# Editing a minibinder against a Bacteroidales sigma-70 factor

Let's begin with a tyrosine. It sat near the end of a helix in our target, an RNA polymerase sigma-70 factor from Bacteroidales, and two helices of an 84-residue minibinder met around it. Every structure and change in binding I'll describe was computed, not measured.

Here is the target: MEDKADFDFLFKEYYPQLYYYAFHLINNMEASKDIVSDAFEFIWANYAKIDKATAKSYLYVYVRNKSIDFLRHQNTHEQYVQIYSELTKSYVETEYQEQDERMIHISKAMEKLTPHTRHILEECYIQRKKYQEVAEELNISVSAVRKHIVKALQVIREECAKKS

And the starting binder: SREQRRRDIARQAAIIADFMRAVDAGDKDDALRFFREFLEALEAAGGKPSRRAIYSSIYMAVFFEGQFGDPDAIHRALVELRDR

Predicted starting complex, target first:
Amino acid sequence: MEDKADFDFLFKEYYPQLYYYAFHLINNMEASKDIVSDAFEFIWANYAKIDKATAKSYLYVYVRNKSIDFLRHQNTHEQYVQIYSELTKSYVETEYQEQDERMIHISKAMEKLTPHTRHILEECYIQRKKYQEVAEELNISVSAVRKHIVKALQVIREECAKKS
Amino acid sequence: SREQRRRDIARQAAIIADFMRAVDAGDKDDALRFFREFLEALEAAGGKPSRRAIYSSIYMAVFFEGQFGDPDAIHRALVELRDR
């Protein structure tokens, strides 16, 4: 991570997600804010050692470990067992957050497709029909079906390349 | 079963992440292997695929085509596994 702009982007992108992650684990607003703030201070202090591509993972590991430490100070076995269960859940939720952003971009791209192109894409990818089957149903050539698919994938790729 | 749904979703998400890493690394064969694993995981979960699962298949196809220039490979895998 090489400059202030990279850090500012990372902060804006992940602070809300990390806050809700910590809060979900420890149910304490002030402690959650403190833990997440400390995580970003750690990244800033060590940014030369932390690759931008893996910074998200470092942030989540840092926040998780600090949340466990917070709950350990409360010295309750029931909370410790609960946090173990939530750590498994939270890892899955982190992957879902990334997938949710992808779903937003795909949804936008689907709206940009003509109804005809979108229908062809859905028949091939959702209904898993062969190009020949769709061509016969629509009374068009297989080549035309394939052209619609290539166009659809290109529109979706362009939309998914956009950042929030 | 809420816990079973959670495990199914976790497995699907992990496979998508592995697929994307294989695409980014330029490993076409691993990407196709992970895509087939994704489809198998959807079959194992049963029922109708969710909108998330459907759009994930399209997302994977988009990035596979973009990296490898092969717009048909993911679709062929979908068709091949339909009959199983």

That tyrosine was the target's Y125, surrounded by binder residues I58 and A61 from helix 3 and H75 and L78 from helix 4. We'll compare each mutant with the best design up to that point, which I'll call the reference.

## I74P

The binder's I74, in helix 4, only grazed target Y125. With I74P in place, the binder was predicted to outperform the reference, and the edit was kept. Proline made equally little contact, so that offered no explanation, although the binder did settle differently on the target.

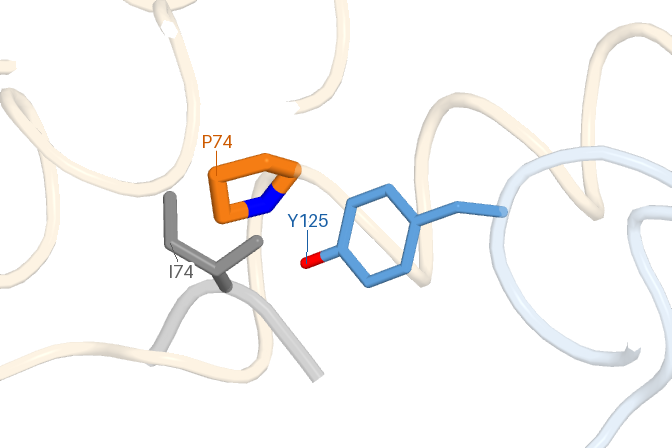
I74P beside target Y125, with the old side chain gray, the new one orange and target residues blue. Each close-up shows one of several predicted models, with close polar atoms joined by dashes; the description keeps to bonds found in a majority of the models.

## R21K

In helix 1, the binder's R21 had no lasting contact with the target. The edit was R21K, and the predicted outcome for binding was essentially no change. The binder moved, but lysine found no partner either, and the reference stood.

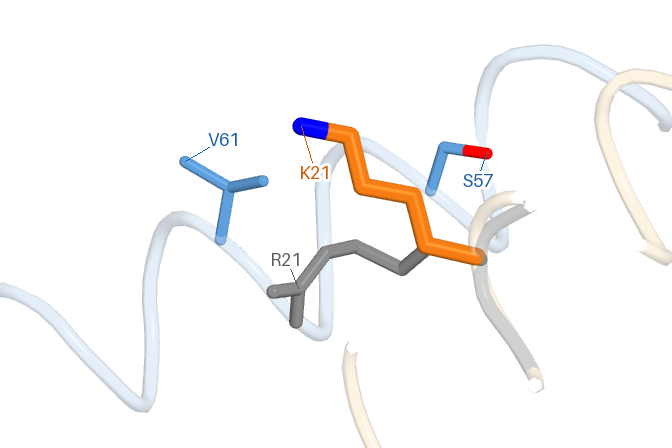
R21K with target S57 and V61, the old binder overlaid on the new pose.

## V62W

Now to helix 3, where the binder's V62 nestled against target L153, I156 and R157. With V62W applied, modelled binding was greatly reduced. The mutant could not be placed reliably, probably because tryptophan was too large for the space.

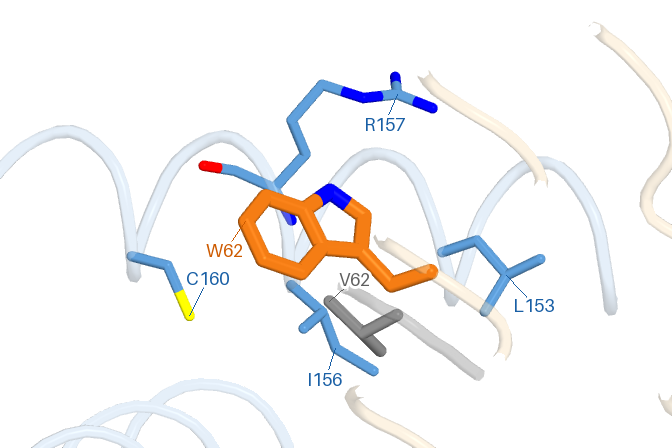
V62W among target L153, I156, R157 and C160.

## V62I

What about adding just one carbon to that same valine? The expected effect of V62I on affinity was detrimental. The binder shifted, and isoleucine kept target I156 and R157 but lost L153. Even this much extra bulk seemed hard to accommodate.

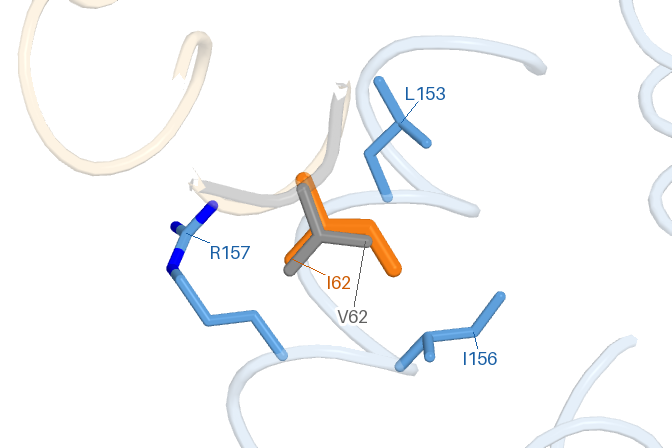
V62I with target L153, I156 and R157, the old binder overlaid on the new pose.

## R52E

The binder's R52, also in helix 3, lay against target H24, Q99 and M103, with a hydrogen bond to Q99 and a salt bridge to D100. It seemed that R52E left predicted affinity about where it was. In a shifted arrangement, glutamate merely brushed M103. The contacts did not explain why losing so much cost so little.

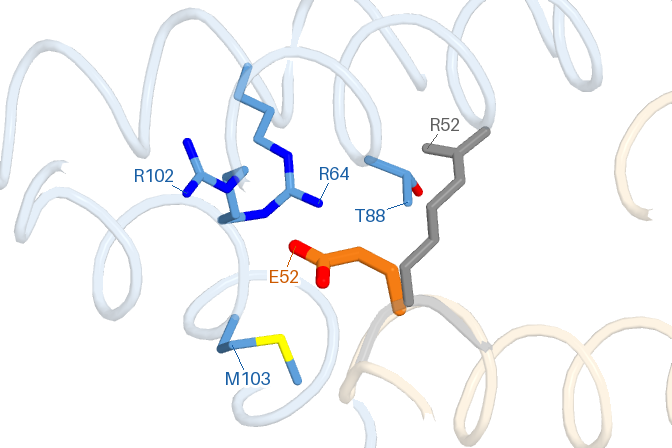
R52E with target R64, T88, R102 and M103, the old binder overlaid on the new pose.

## D72V

In helix 4, the binder's D72 hydrogen-bonded to target Y131 and formed a salt bridge with R146. With D72V in place, the binder was predicted to underperform the reference. It changed position, and valine held neither partner, presumably because both bonds needed the carboxylate.

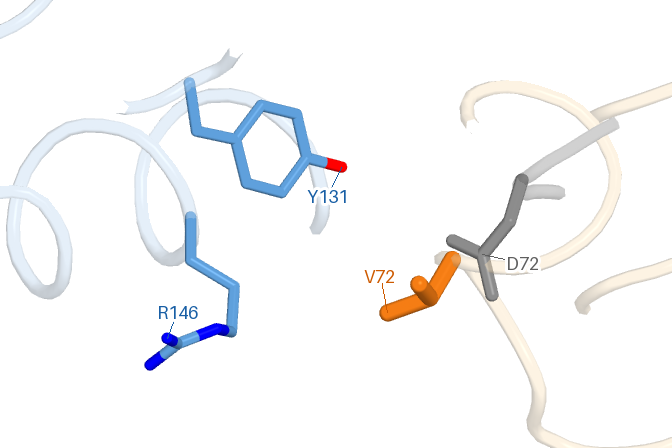
D72V beside target Y131 and R146.

## R82Y

Farther along helix 4, the binder's R82 leaned on target R128, hydrogen-bonded to its backbone and paired with E133, close to the positive K130. The edit was R82Y, and computed binding showed no real change. The binder moved, and tyrosine kept only the contact with R128. Perhaps relief from repulsion offset the lost bonds.

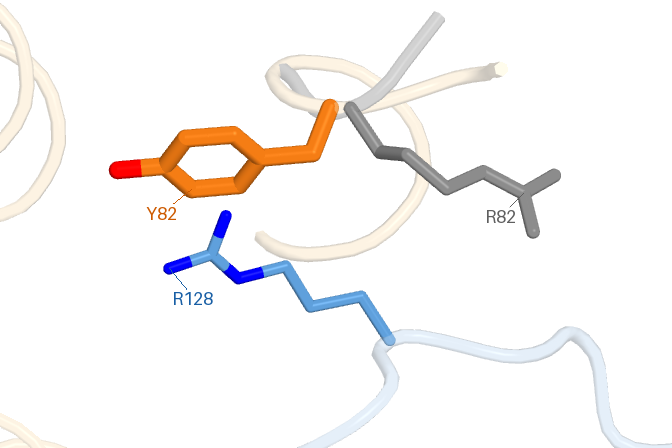
R82Y beside target R128, the old binder overlaid on the new pose.

## H75W

The binder's H75 was tucked among target C124, Y125, K130 and Y131, and hydrogen-bonded to the backbone of K129. With H75W applied, predicted binding fell sharply. No dependable arrangement emerged, which suggested that the larger ring overfilled this niche.

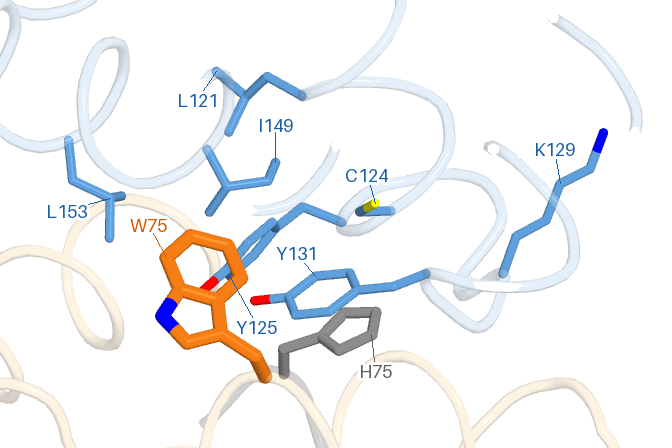
H75W overlaid on the earlier pose, among target residues including C124, Y125, K129 and Y131.

## V79E

One turn on, the binder's V79 rested against target K130. The expected effect of V79E on affinity was detrimental. Glutamate still touched K130 but formed no salt bridge. As the binder shifted, its Y59 gained a hydrogen bond to target R102, while its R82 lost the bond to the target's R128 backbone and drew away from K130. A nonpolar group may simply have suited the lysine's hydrocarbon stem better.

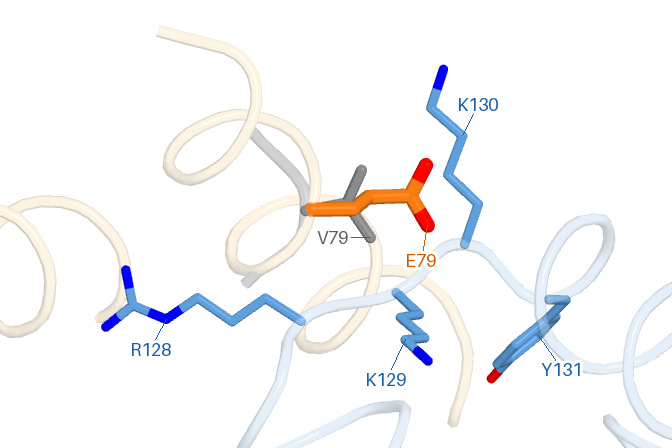
V79E beside target R128, K129, K130 and Y131.

## H75Q

Back to the binder's H75, in its niche beside target Y125 and K129. H75Q appeared to leave predicted affinity where it was, so histidine stayed. The binder shifted, and glutamine hydrogen-bonded to the backbones of target C124 and K129 while touching Y125 and Y131. Binder R82 also eased away from target K130. A polar group of similar size could apparently do histidine's job.

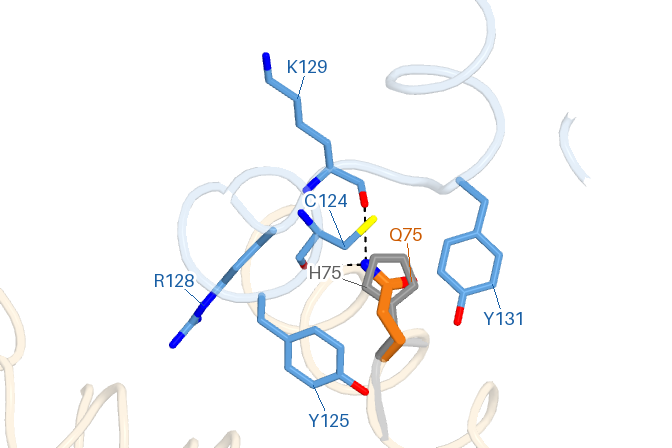
H75Q with target C124, Y125, K129 and Y131, the old binder overlaid on the new pose.

## A13E

Over in helix 1, the binder's A13 scarcely reached target Q99. With A13E in place, the binder was predicted to outperform the reference by a wide margin, and I74P+A13E became the new reference. The binder repositioned, and glutamate formed a salt bridge with target R102. The likely gain was an opposite charge near that arginine.

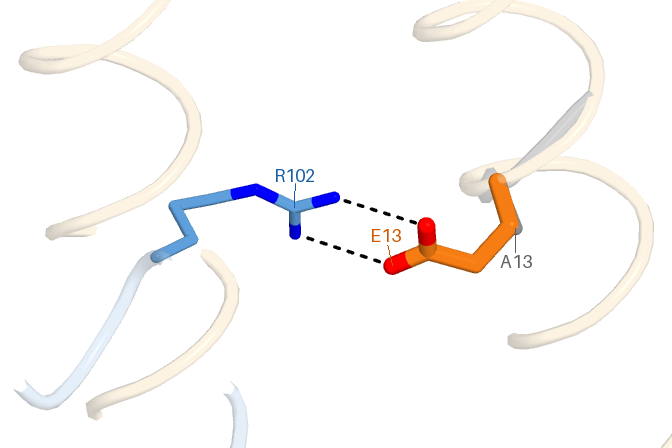
A13E beside target R102, the old binder overlaid on the new pose.

## H75Q again

In this reference, the binder's H75 still filled its niche and bonded to the target's K129 backbone. The edit was again H75Q, and the predicted outcome for binding was no appreciable change. Glutamine bonded to the backbones of target C124 and K129 as before, which may have made up for its lost contact with K130.

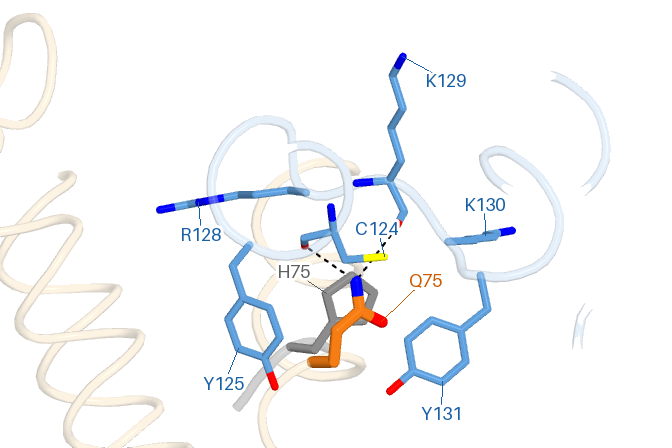
H75Q among target C124, Y125, R128, K129, K130 and Y131.

## V62A

The binder's V62 still met target L153, I156 and R157. With V62A applied, modelled binding was enhanced, and this edit joined the reference. Alanine kept those neighbors and added a hydrogen bond from its backbone to R157. Binder F63 now reached target R157, and binder P71 reached target R146. Taken with the tryptophan and isoleucine mutants, this suggested that a smaller side chain let helix 3 sit closer.

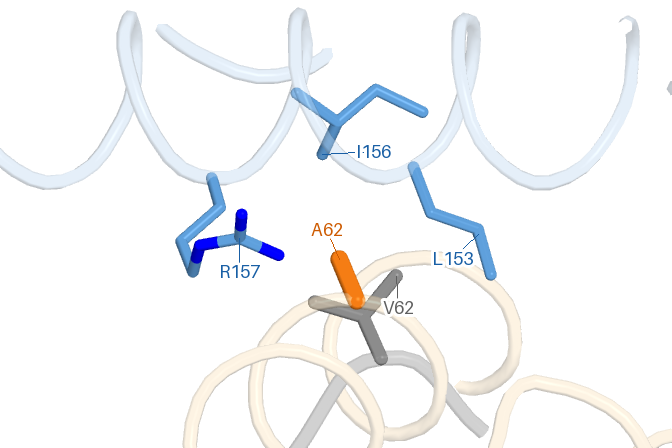
V62A beside target L153, I156 and R157.

## H75Q revisited

The binder's H75 had meanwhile kept its contacts, from target C124 to Y131. As for an effect of H75Q on affinity, essentially none was expected. Glutamine made the same backbone bonds as before, apparently an even trade, and the reference kept histidine.

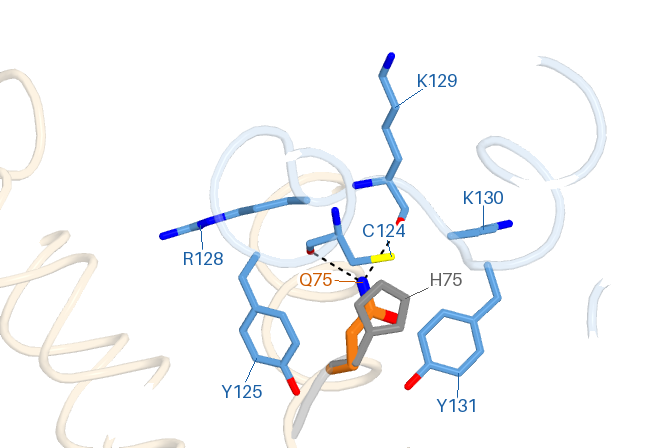
H75Q with target C124, Y125, R128, K129, K130 and Y131.

## E13D

The binder's E13 held its salt bridge to target R102. It seemed that E13D left computed affinity about where it was, and glutamate stayed. The shorter aspartate only skimmed target Q99 and R102. So the advantage over alanine may have come from nearby negative charge more than from one exact salt bridge.

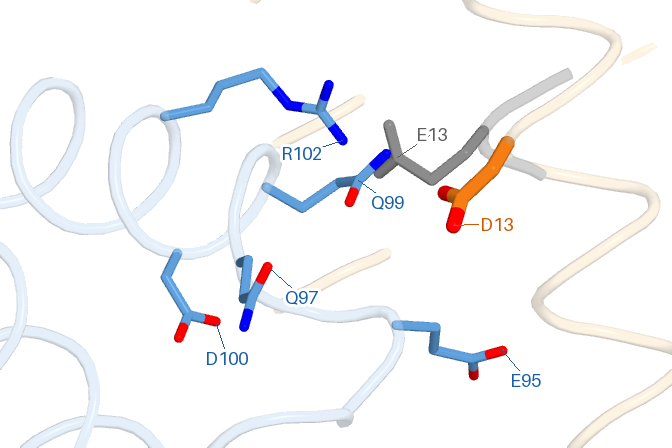
E13D among target E95, Q97, Q99, D100 and R102.

## The design and its target

The best design carried A13E+V62A+I74P. It was predicted to bind far better than the start, and its interface was modelled with confidence.

Its sequence was: SREQRRRDIARQEAIIADFMRAVDAGDKDDALRFFREFLEALEAAGGKPSRRAIYSSIYMAAFFEGQFGDPDAPHRALVELRDR

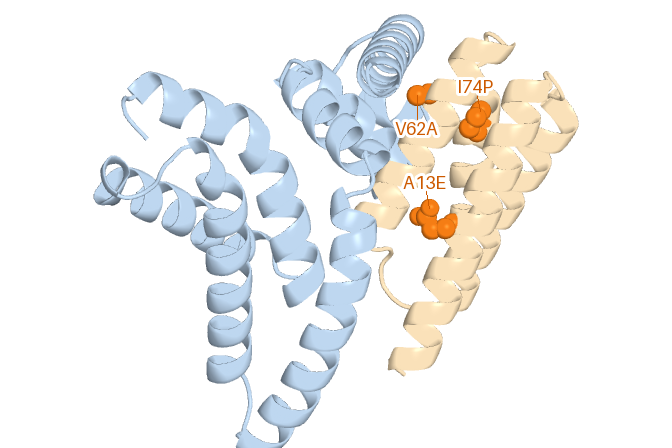
The whole final complex, with the target pale blue, the binder pale orange and the side chains of A13E+V62A+I74P as orange spheres.

So what did this target want? The predictions favored a largely nonpolar center, with binder I58, A61 and L78 around target Y125, and binder Y55 and Y59 against target I106, although none of those was varied. Among the edited positions, they favored a small side chain at binder 62 and a medium-sized hydrogen-bond donor, histidine or glutamine, at 75. Proline did better than isoleucine at 74, for reasons that remained unclear.

Around that center, they favored an acid at binder 13 near target R102, aspartate at 72 facing target Y131 and R146, and valine at 79 against target K130. The binder's arginines at 21, 52 and 82 each tolerated the one replacement tried. The things to avoid, by these predictions, were losing the carboxylate at 72, putting glutamate at 79 and, above all, crowding positions 62 and 75 with bulky side chains.